Nanobody substitutions against a bacterial nuclear transport factor 2 family protein

The nanobody covers a patch of this nuclear transport factor 2 family protein made of a helix, the strand that follows it, a neighbouring acidic stretch, and a leucine and lysine further along the chain. Nothing here is measured: all structures and effects on binding are computed predictions.

Target: MKKFAMCATLLFLVTACGGDRISEVESVRREIQAALDRSTQATFNEDIEAYMAELPPDFTIKDESGEEITREKQKENILRDWSVILRTLHLVQTVDSVRINNGVAIVETSQRWEREMLRPDKSGTDIVLTTQRHRETWKQHNGKWYGYDIVELGGEIFINGQPYKP

Starting nanobody: QVQLQESGGGLVQAGGSLRLSCVASGRTLSDYKNVWFRQAPGKERKFVAAIFSGFTNYAESVKGRFTISRDNAKNTVHLQMNSLKPEDTAVYYCHSRNAKYGEDYWGKGTQVTVSS

The two are predicted to dock like this:
Amino acid sequence: MKKFAMCATLLFLVTACGGDRISEVESVRREIQAALDRSTQATFNEDIEAYMAELPPDFTIKDESGEEITREKQKENILRDWSVILRTLHLVQTVDSVRINNGVAIVETSQRWEREMLRPDKSGTDIVLTTQRHRETWKQHNGKWYGYDIVELGGEIFINGQPYKP
Amino acid sequence: QVQLQESGGGLVQAGGSLRLSCVASGRTLSDYKNVWFRQAPGKERKFVAAIFSGFTNYAESVKGRFTISRDNAKNTVHLQMNSLKPEDTAVYYCHSRNAKYGEDYWGKGTQVTVSS
């Protein structure tokens, strides 16, 4: 008797109870993970247009001093940052948790980025591994999720396999 | 398939100038990260200069003396080397990389020798 689906009345009722429903939180997690994956791929490929497409079209971008900058200036800053990276060896971003309140998702993420980079004195290159954790505020704009605010929660830096403290 | 050919090396007296060229055959390199490296005998290969999307980076030892540029119409990357010093003596290598396509090309190198 291979047809357990028959008692199955219970099994029918269990499935009819919505045991196959996907939680709203899990659906949002997948969409945000997909957005991070696109940004990861854009960074790995040094594809600036794909990278800029993941930034919210309607938010103010701020520099390290907190001053507003244009999207074109932000694009220039990213290209400058990439100009000292000879190659990316490994890059991954992972959604660790999602909480949703009033259409806003608070997301914790982890990043690992290993790259061959020019030294500050430009005498040669180093293998730099960074790990970072962030808390990010995500909102929808025209049906697509975007990250609007990012707060660093901590991270580590390794240079040629050795821990580095700035 | 891209191939890179360096030219413009040679023997020059200290204080002199040389202009290296790296010509690519096949695909246009406008979207590539282009780098000059150099290697002195018995030494590891060292970074000299790079150009990517209009941004330039120079080794501190050559900054102010060397200028990297790209001519997209001729598919060529140049290294203008002024105020040459004996410590600039090396084989100079052209390198082009495009991460999006997984492409990584090296030239065969050109010798630069600076006499005192």

Numbering is sequential along each chain, not by an antibody scheme. Each design is built on the best design so far, and its substitutions carry forward only if it does better.

1. K33W/F52H: predicted binding deteriorates sharply versus the starting design. Binder Lys33 forms a salt bridge with target Glu46 and hydrogen bonds to the backbone of Trp82 and Ile85, while binder Phe52 rests on target Leu79, Trp82 and Ser83. The variant has no reliable placement, and either substitution could be responsible.

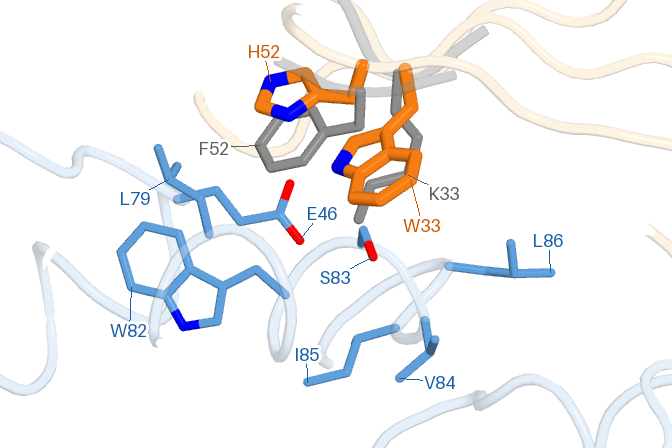
K33W/F52H overlaid on the earlier pose near target Glu46, Leu79, Trp82 and Ile85, with old side chains gray, new ones orange and target residues blue. Each close-up shows one of several predicted models, with close polar atoms joined by dashes; some don't hold up in repeat predictions, and the text doesn't count them.

2. S53D in the binder likely makes a far poorer binder than the best design so far. Ser53 touches target Leu79, and with aspartate the docking becomes uncertain. A charge beside that leucine is probably costly to desolvate.

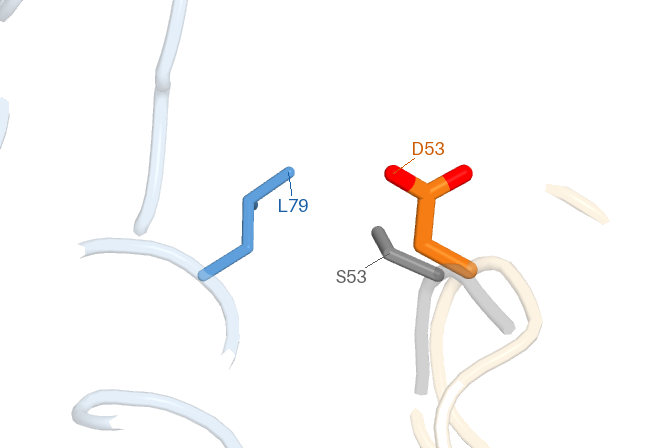
S53D overlaid on the earlier pose, beside target Leu79.

3. The predicted effect of F55V on binding is negative. In CDR2, Phe55 spans Glu76, Leu79, Arg80 and Ser83 of the target helix. Valine reaches only Leu79 and Ser83, suggesting that hydrophobicity without the ring's breadth is insufficient.

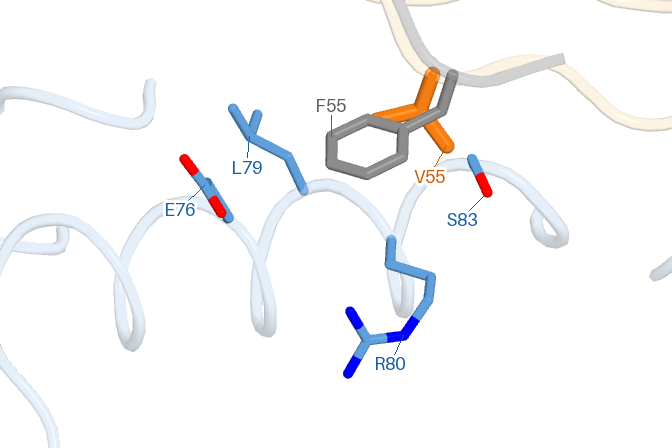
F55V with target Glu76, Leu79, Arg80 and Ser83.

4. The modelled effect of S53I/F55S is highly detrimental. Both original residues touch target Leu79, and no dependable complex emerges without them. Serine removes the ring from the helix and isoleucine may crowd it, but the two effects cannot be separated.

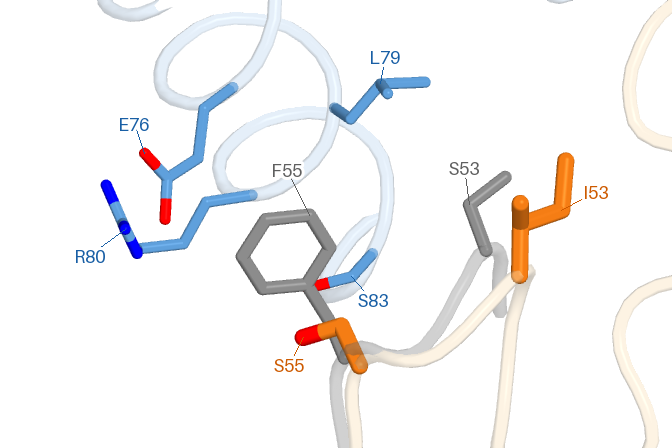
S53I/F55S overlaid on the earlier pose, with target Glu76, Leu79, Arg80 and Ser83.

5. There is reason to expect that R97Y makes binding weaker. In CDR3, Arg97 hydrogen bonds to the backbone of target Leu86 and lies against target Arg87. Tyrosine touches both but loses the hydrogen bond, which may explain the decline.

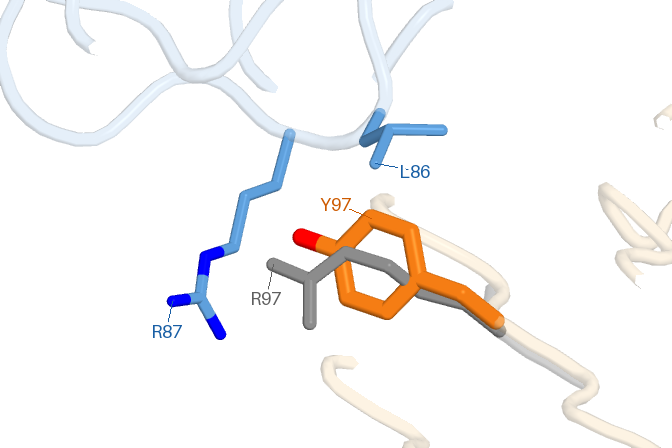
R97Y with target Leu86 and Arg87.

6. R97Q/K100S: computed binding falls far below the best design so far. The binder gives up the arginine that bonds to target Leu86 and the lysine that touches target Asn45 and pairs with Asp47. Its placement becomes uncertain, perhaps through either loss or both.

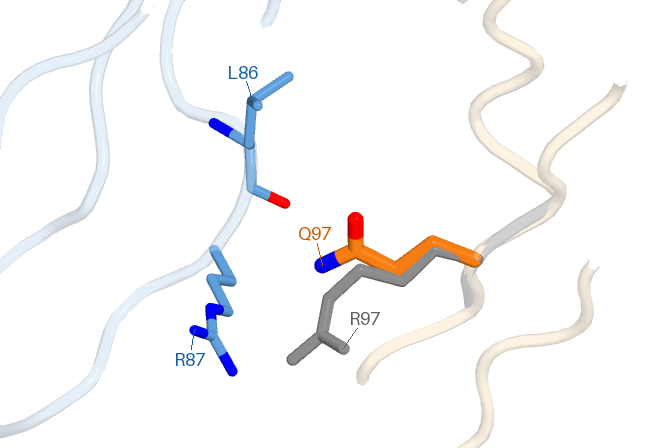
R97Q overlaid on the earlier pose, with target Leu86 and Arg87.

7. K33T/F55K likely gives a much poorer binder. No convincing pose remains. Threonine is probably too short to replace the lysine at target Glu46, and the new lysine puts a flexible cation where a ring covers the helix. Neither change is isolated.

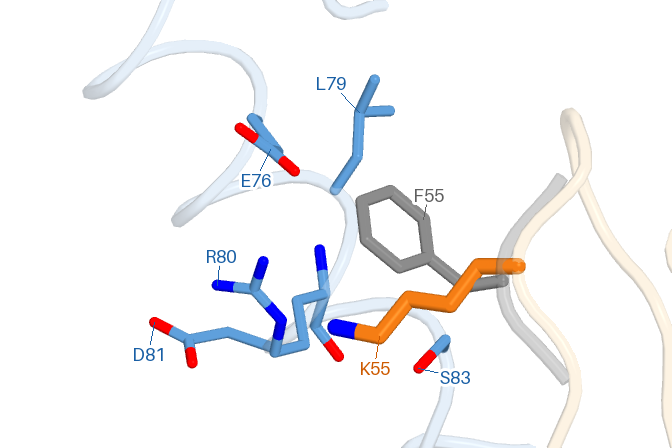
F55K overlaid on the earlier pose, with target Glu76, Leu79, Arg80 and Ser83.

8. The predicted effect of A99M is strongly negative. Binder Ala99 touches target Asn45, and methionine adds target Phe44. Next door, binder Lys100 gains a backbone hydrogen bond to Asn45 but loses its salt bridge with target Asp47, a loss that may outweigh the added contacts.

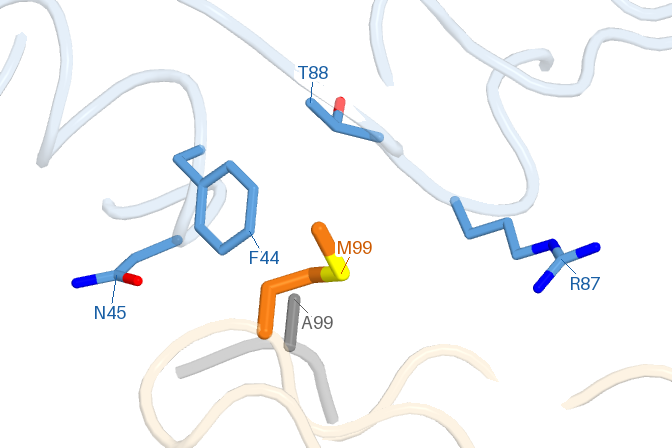
A99M with target Phe44, Asn45, Arg87 and Thr88.

9. F52E/Y58F is computed to be very detrimental. Glutamate replaces the ring against target Leu79 and Trp82, whereas binder Tyr58 only grazes target Lys122. The binding mode is unresolved. Burying an acid is a plausible cause, though this pair alone cannot show it.

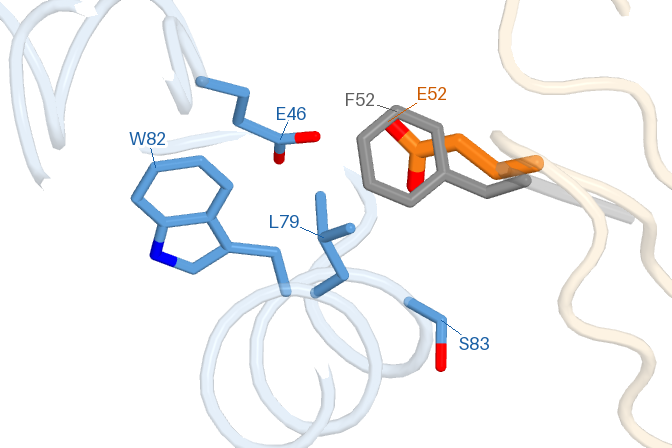
F52E with target Glu46, Leu79, Trp82 and Ser83.

10. Y58F alone is expected to make binding neither stronger nor weaker. Either ring merely brushes target Lys122, so the hydroxyl seems dispensable, which points to F52E as the problem in design 9. The starting sequence remains the best design so far.

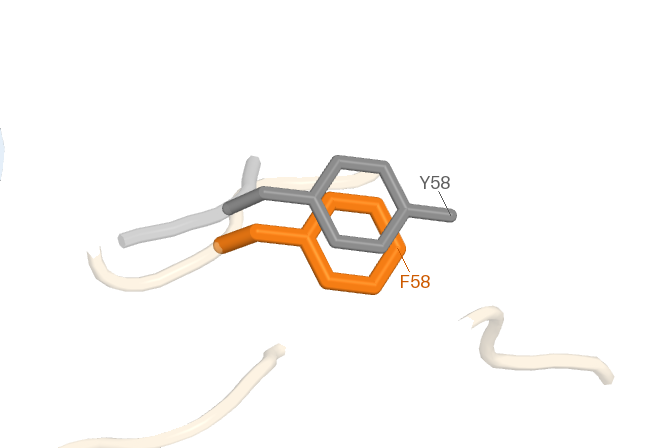
Y58F, with no target residue close enough to draw.

11. F52R: predicted binding deteriorates greatly. Arginine replaces the ring seated on target Leu79, Trp82 and Ser83, and the binder has no settled position. This largely nonpolar site appears to suit neither charge.

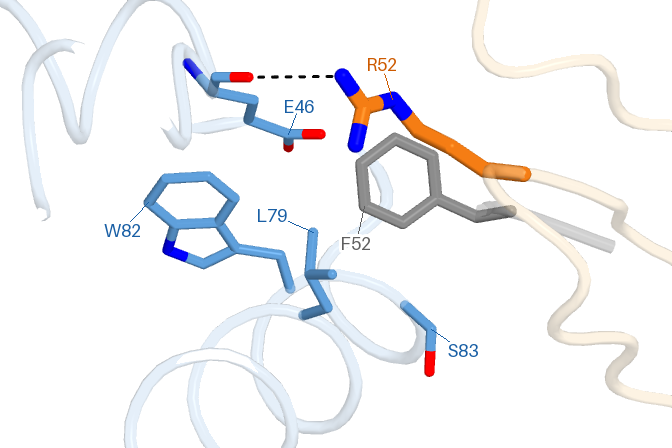
F52R with target Glu46, Leu79, Trp82 and Ser83.

12. N57D/R97H likely yields a far weaker binder. Binder Asn57 hydrogen bonds to the backbone and side chain of target Ser83 and touches Leu118 and Lys122. Aspartate lacks the amide donor, and histidine lacks arginine's reach toward target Leu86. Either could explain the uncertain docking.

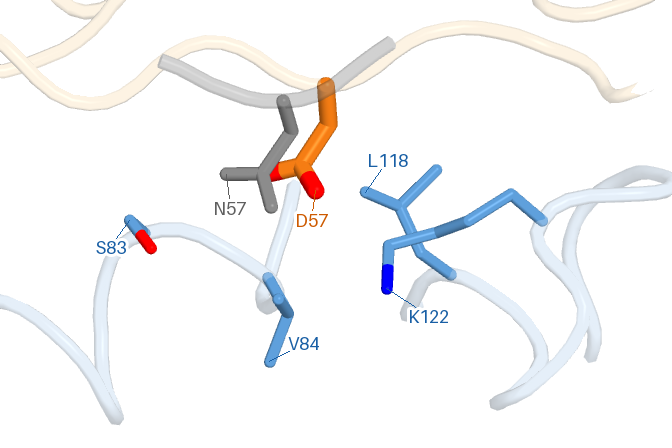
N57D with target Ser83, Val84, Leu118 and Lys122.

13. The modelled effect of S53Y/R97E is strongly negative. Tyrosine adds bulk beside target Leu79, and glutamate cannot donate a hydrogen bond to the backbone of target Leu86. With no trustworthy pose and two changes, the cause stays open.

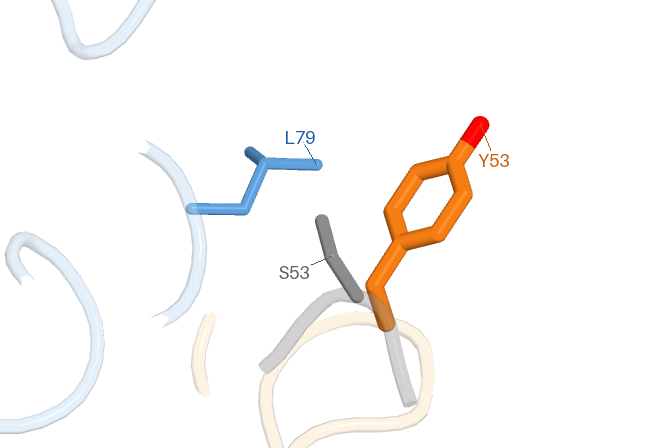
S53Y overlaid on the earlier pose, beside target Leu79.

14. F52G is predicted to be severely detrimental. Glycine leaves no side chain to cover target Leu79, Trp82 and Ser83, and the complex is poorly defined. Lost packing is a likely reason, perhaps along with a looser CDR2.

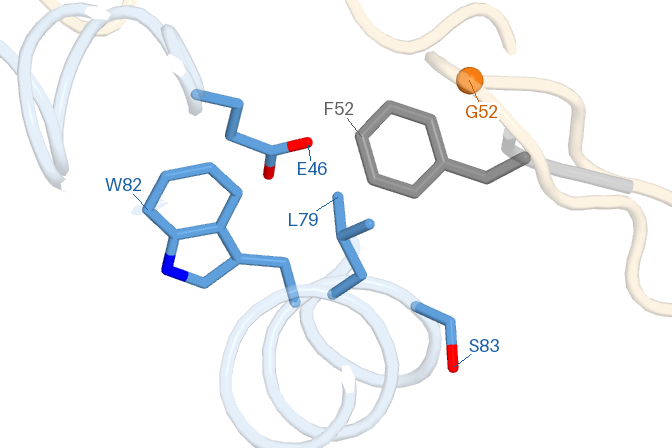
F52G with target Glu46, Leu79, Trp82 and Ser83.

15. There is reason to expect that F52Q weakens binding. Glutamine trades the ring's helix contacts for a hydrogen bond to target Glu46. That may be why it suffers less than arginine or glycine while still falling short of phenylalanine.

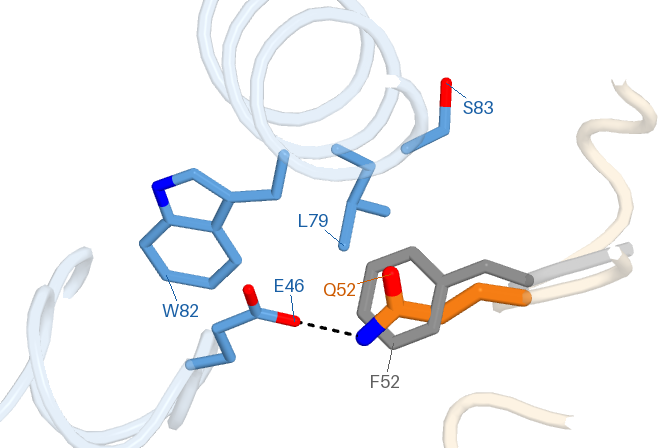
F52Q with target Glu46, Leu79, Trp82 and Ser83.

16. F55R: computed binding drops steeply. Although target Glu76 is among the ring's neighbours, arginine produces no reliable arrangement. As with valine, lost aromatic packing may matter, and repulsion from target Arg80 could add to it.

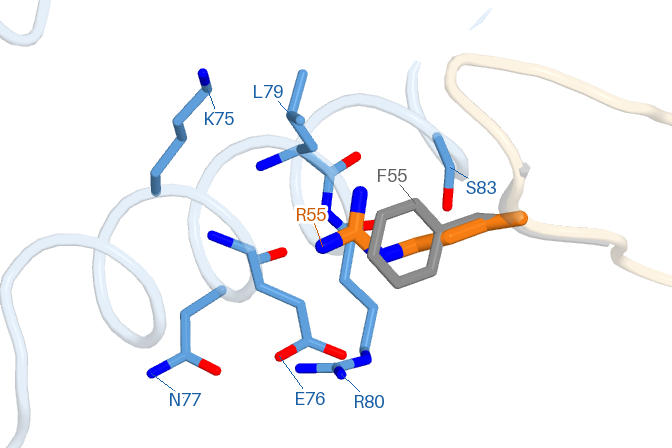
F55R overlaid on the earlier pose, with target Glu76, Leu79, Arg80 and Ser83.

17. Y58D/D104E likely makes a better binder than the best design so far. Binder position 58 still only skims target Lys122. In CDR3, Asp104 has no persistent target contact, but the longer Glu104 forms a salt bridge with target Arg87. That reach plausibly helps, although neither substitution is tested alone. Both carry forward.

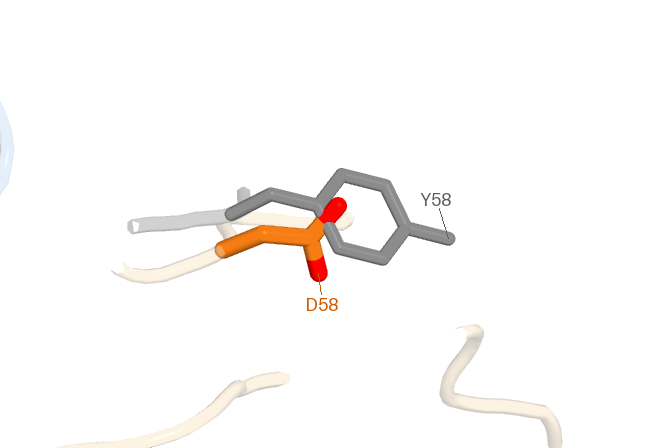
Y58D, with no target residue close enough to draw.

18. The predicted effect of K33R, added to Y58D/D104E, is positive. In CDR1, arginine keeps lysine's salt bridge with target Glu46, its backbone hydrogen bonds to Trp82 and Ile85, and its packing against Leu86. It loses packing against target Ile85 but adds hydrogen bonds to the backbone of Ser83 and Leu86. The broad guanidinium group probably satisfies more carbonyls than an amine can, and the substitution is kept.

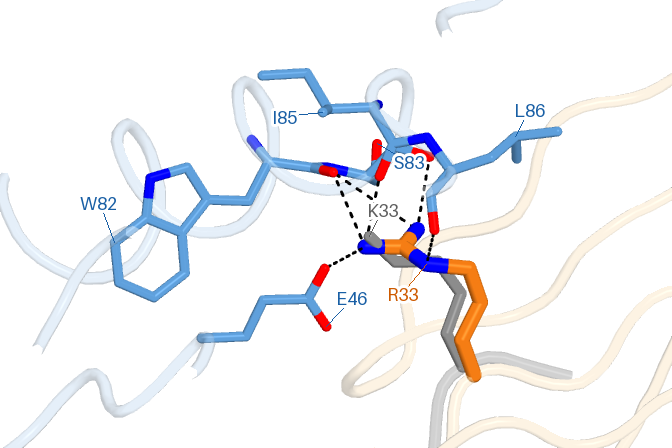
K33R with target Glu46, Trp82, Ser83, Ile85 and Leu86.

The best design overall is K33R/Y58D/D104E, with a confidently modelled interface and far better predicted binding than the start.

Final nanobody: QVQLQESGGGLVQAGGSLRLSCVASGRTLSDYRNVWFRQAPGKERKFVAAIFSGFTNDAESVKGRFTISRDNAKNTVHLQMNSLKPEDTAVYYCHSRNAKYGEEYWGKGTQVTVSS

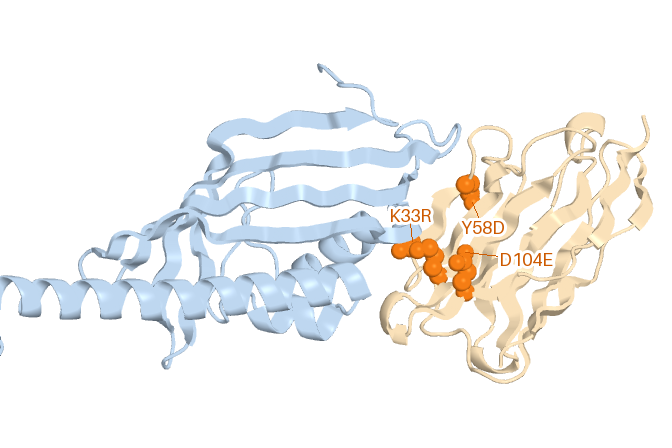
The final complex, target pale blue and binder pale orange, with side chains that differ from the start as orange spheres.

The predictions favor a long, positive hydrogen bond donor at binder position 33, arginine over lysine, facing target Glu46 and the backbone from Trp82 to Leu86. On the target helix they favor phenylalanine at binder positions 52 and 55, with a small serine at 53. Binder Asn57 supplies hydrogen bonds to target Ser83, and framework Phe47 covers target Leu118, though neither is tested in isolation.

In CDR3, the predictions favor a small residue at 99, Lys100 paired with target Asp47, and probably Glu104 paired with target Arg87. Arginine is preferred to tyrosine at 97, although in the final model it lacks its bond to target Leu86 and sits near the like charge of Arg87. Binder position 58 tolerates change. The things to avoid are charged or smaller residues at 52 and 55, an acid at 53, and bulk at 99 that costs the neighbouring salt bridge.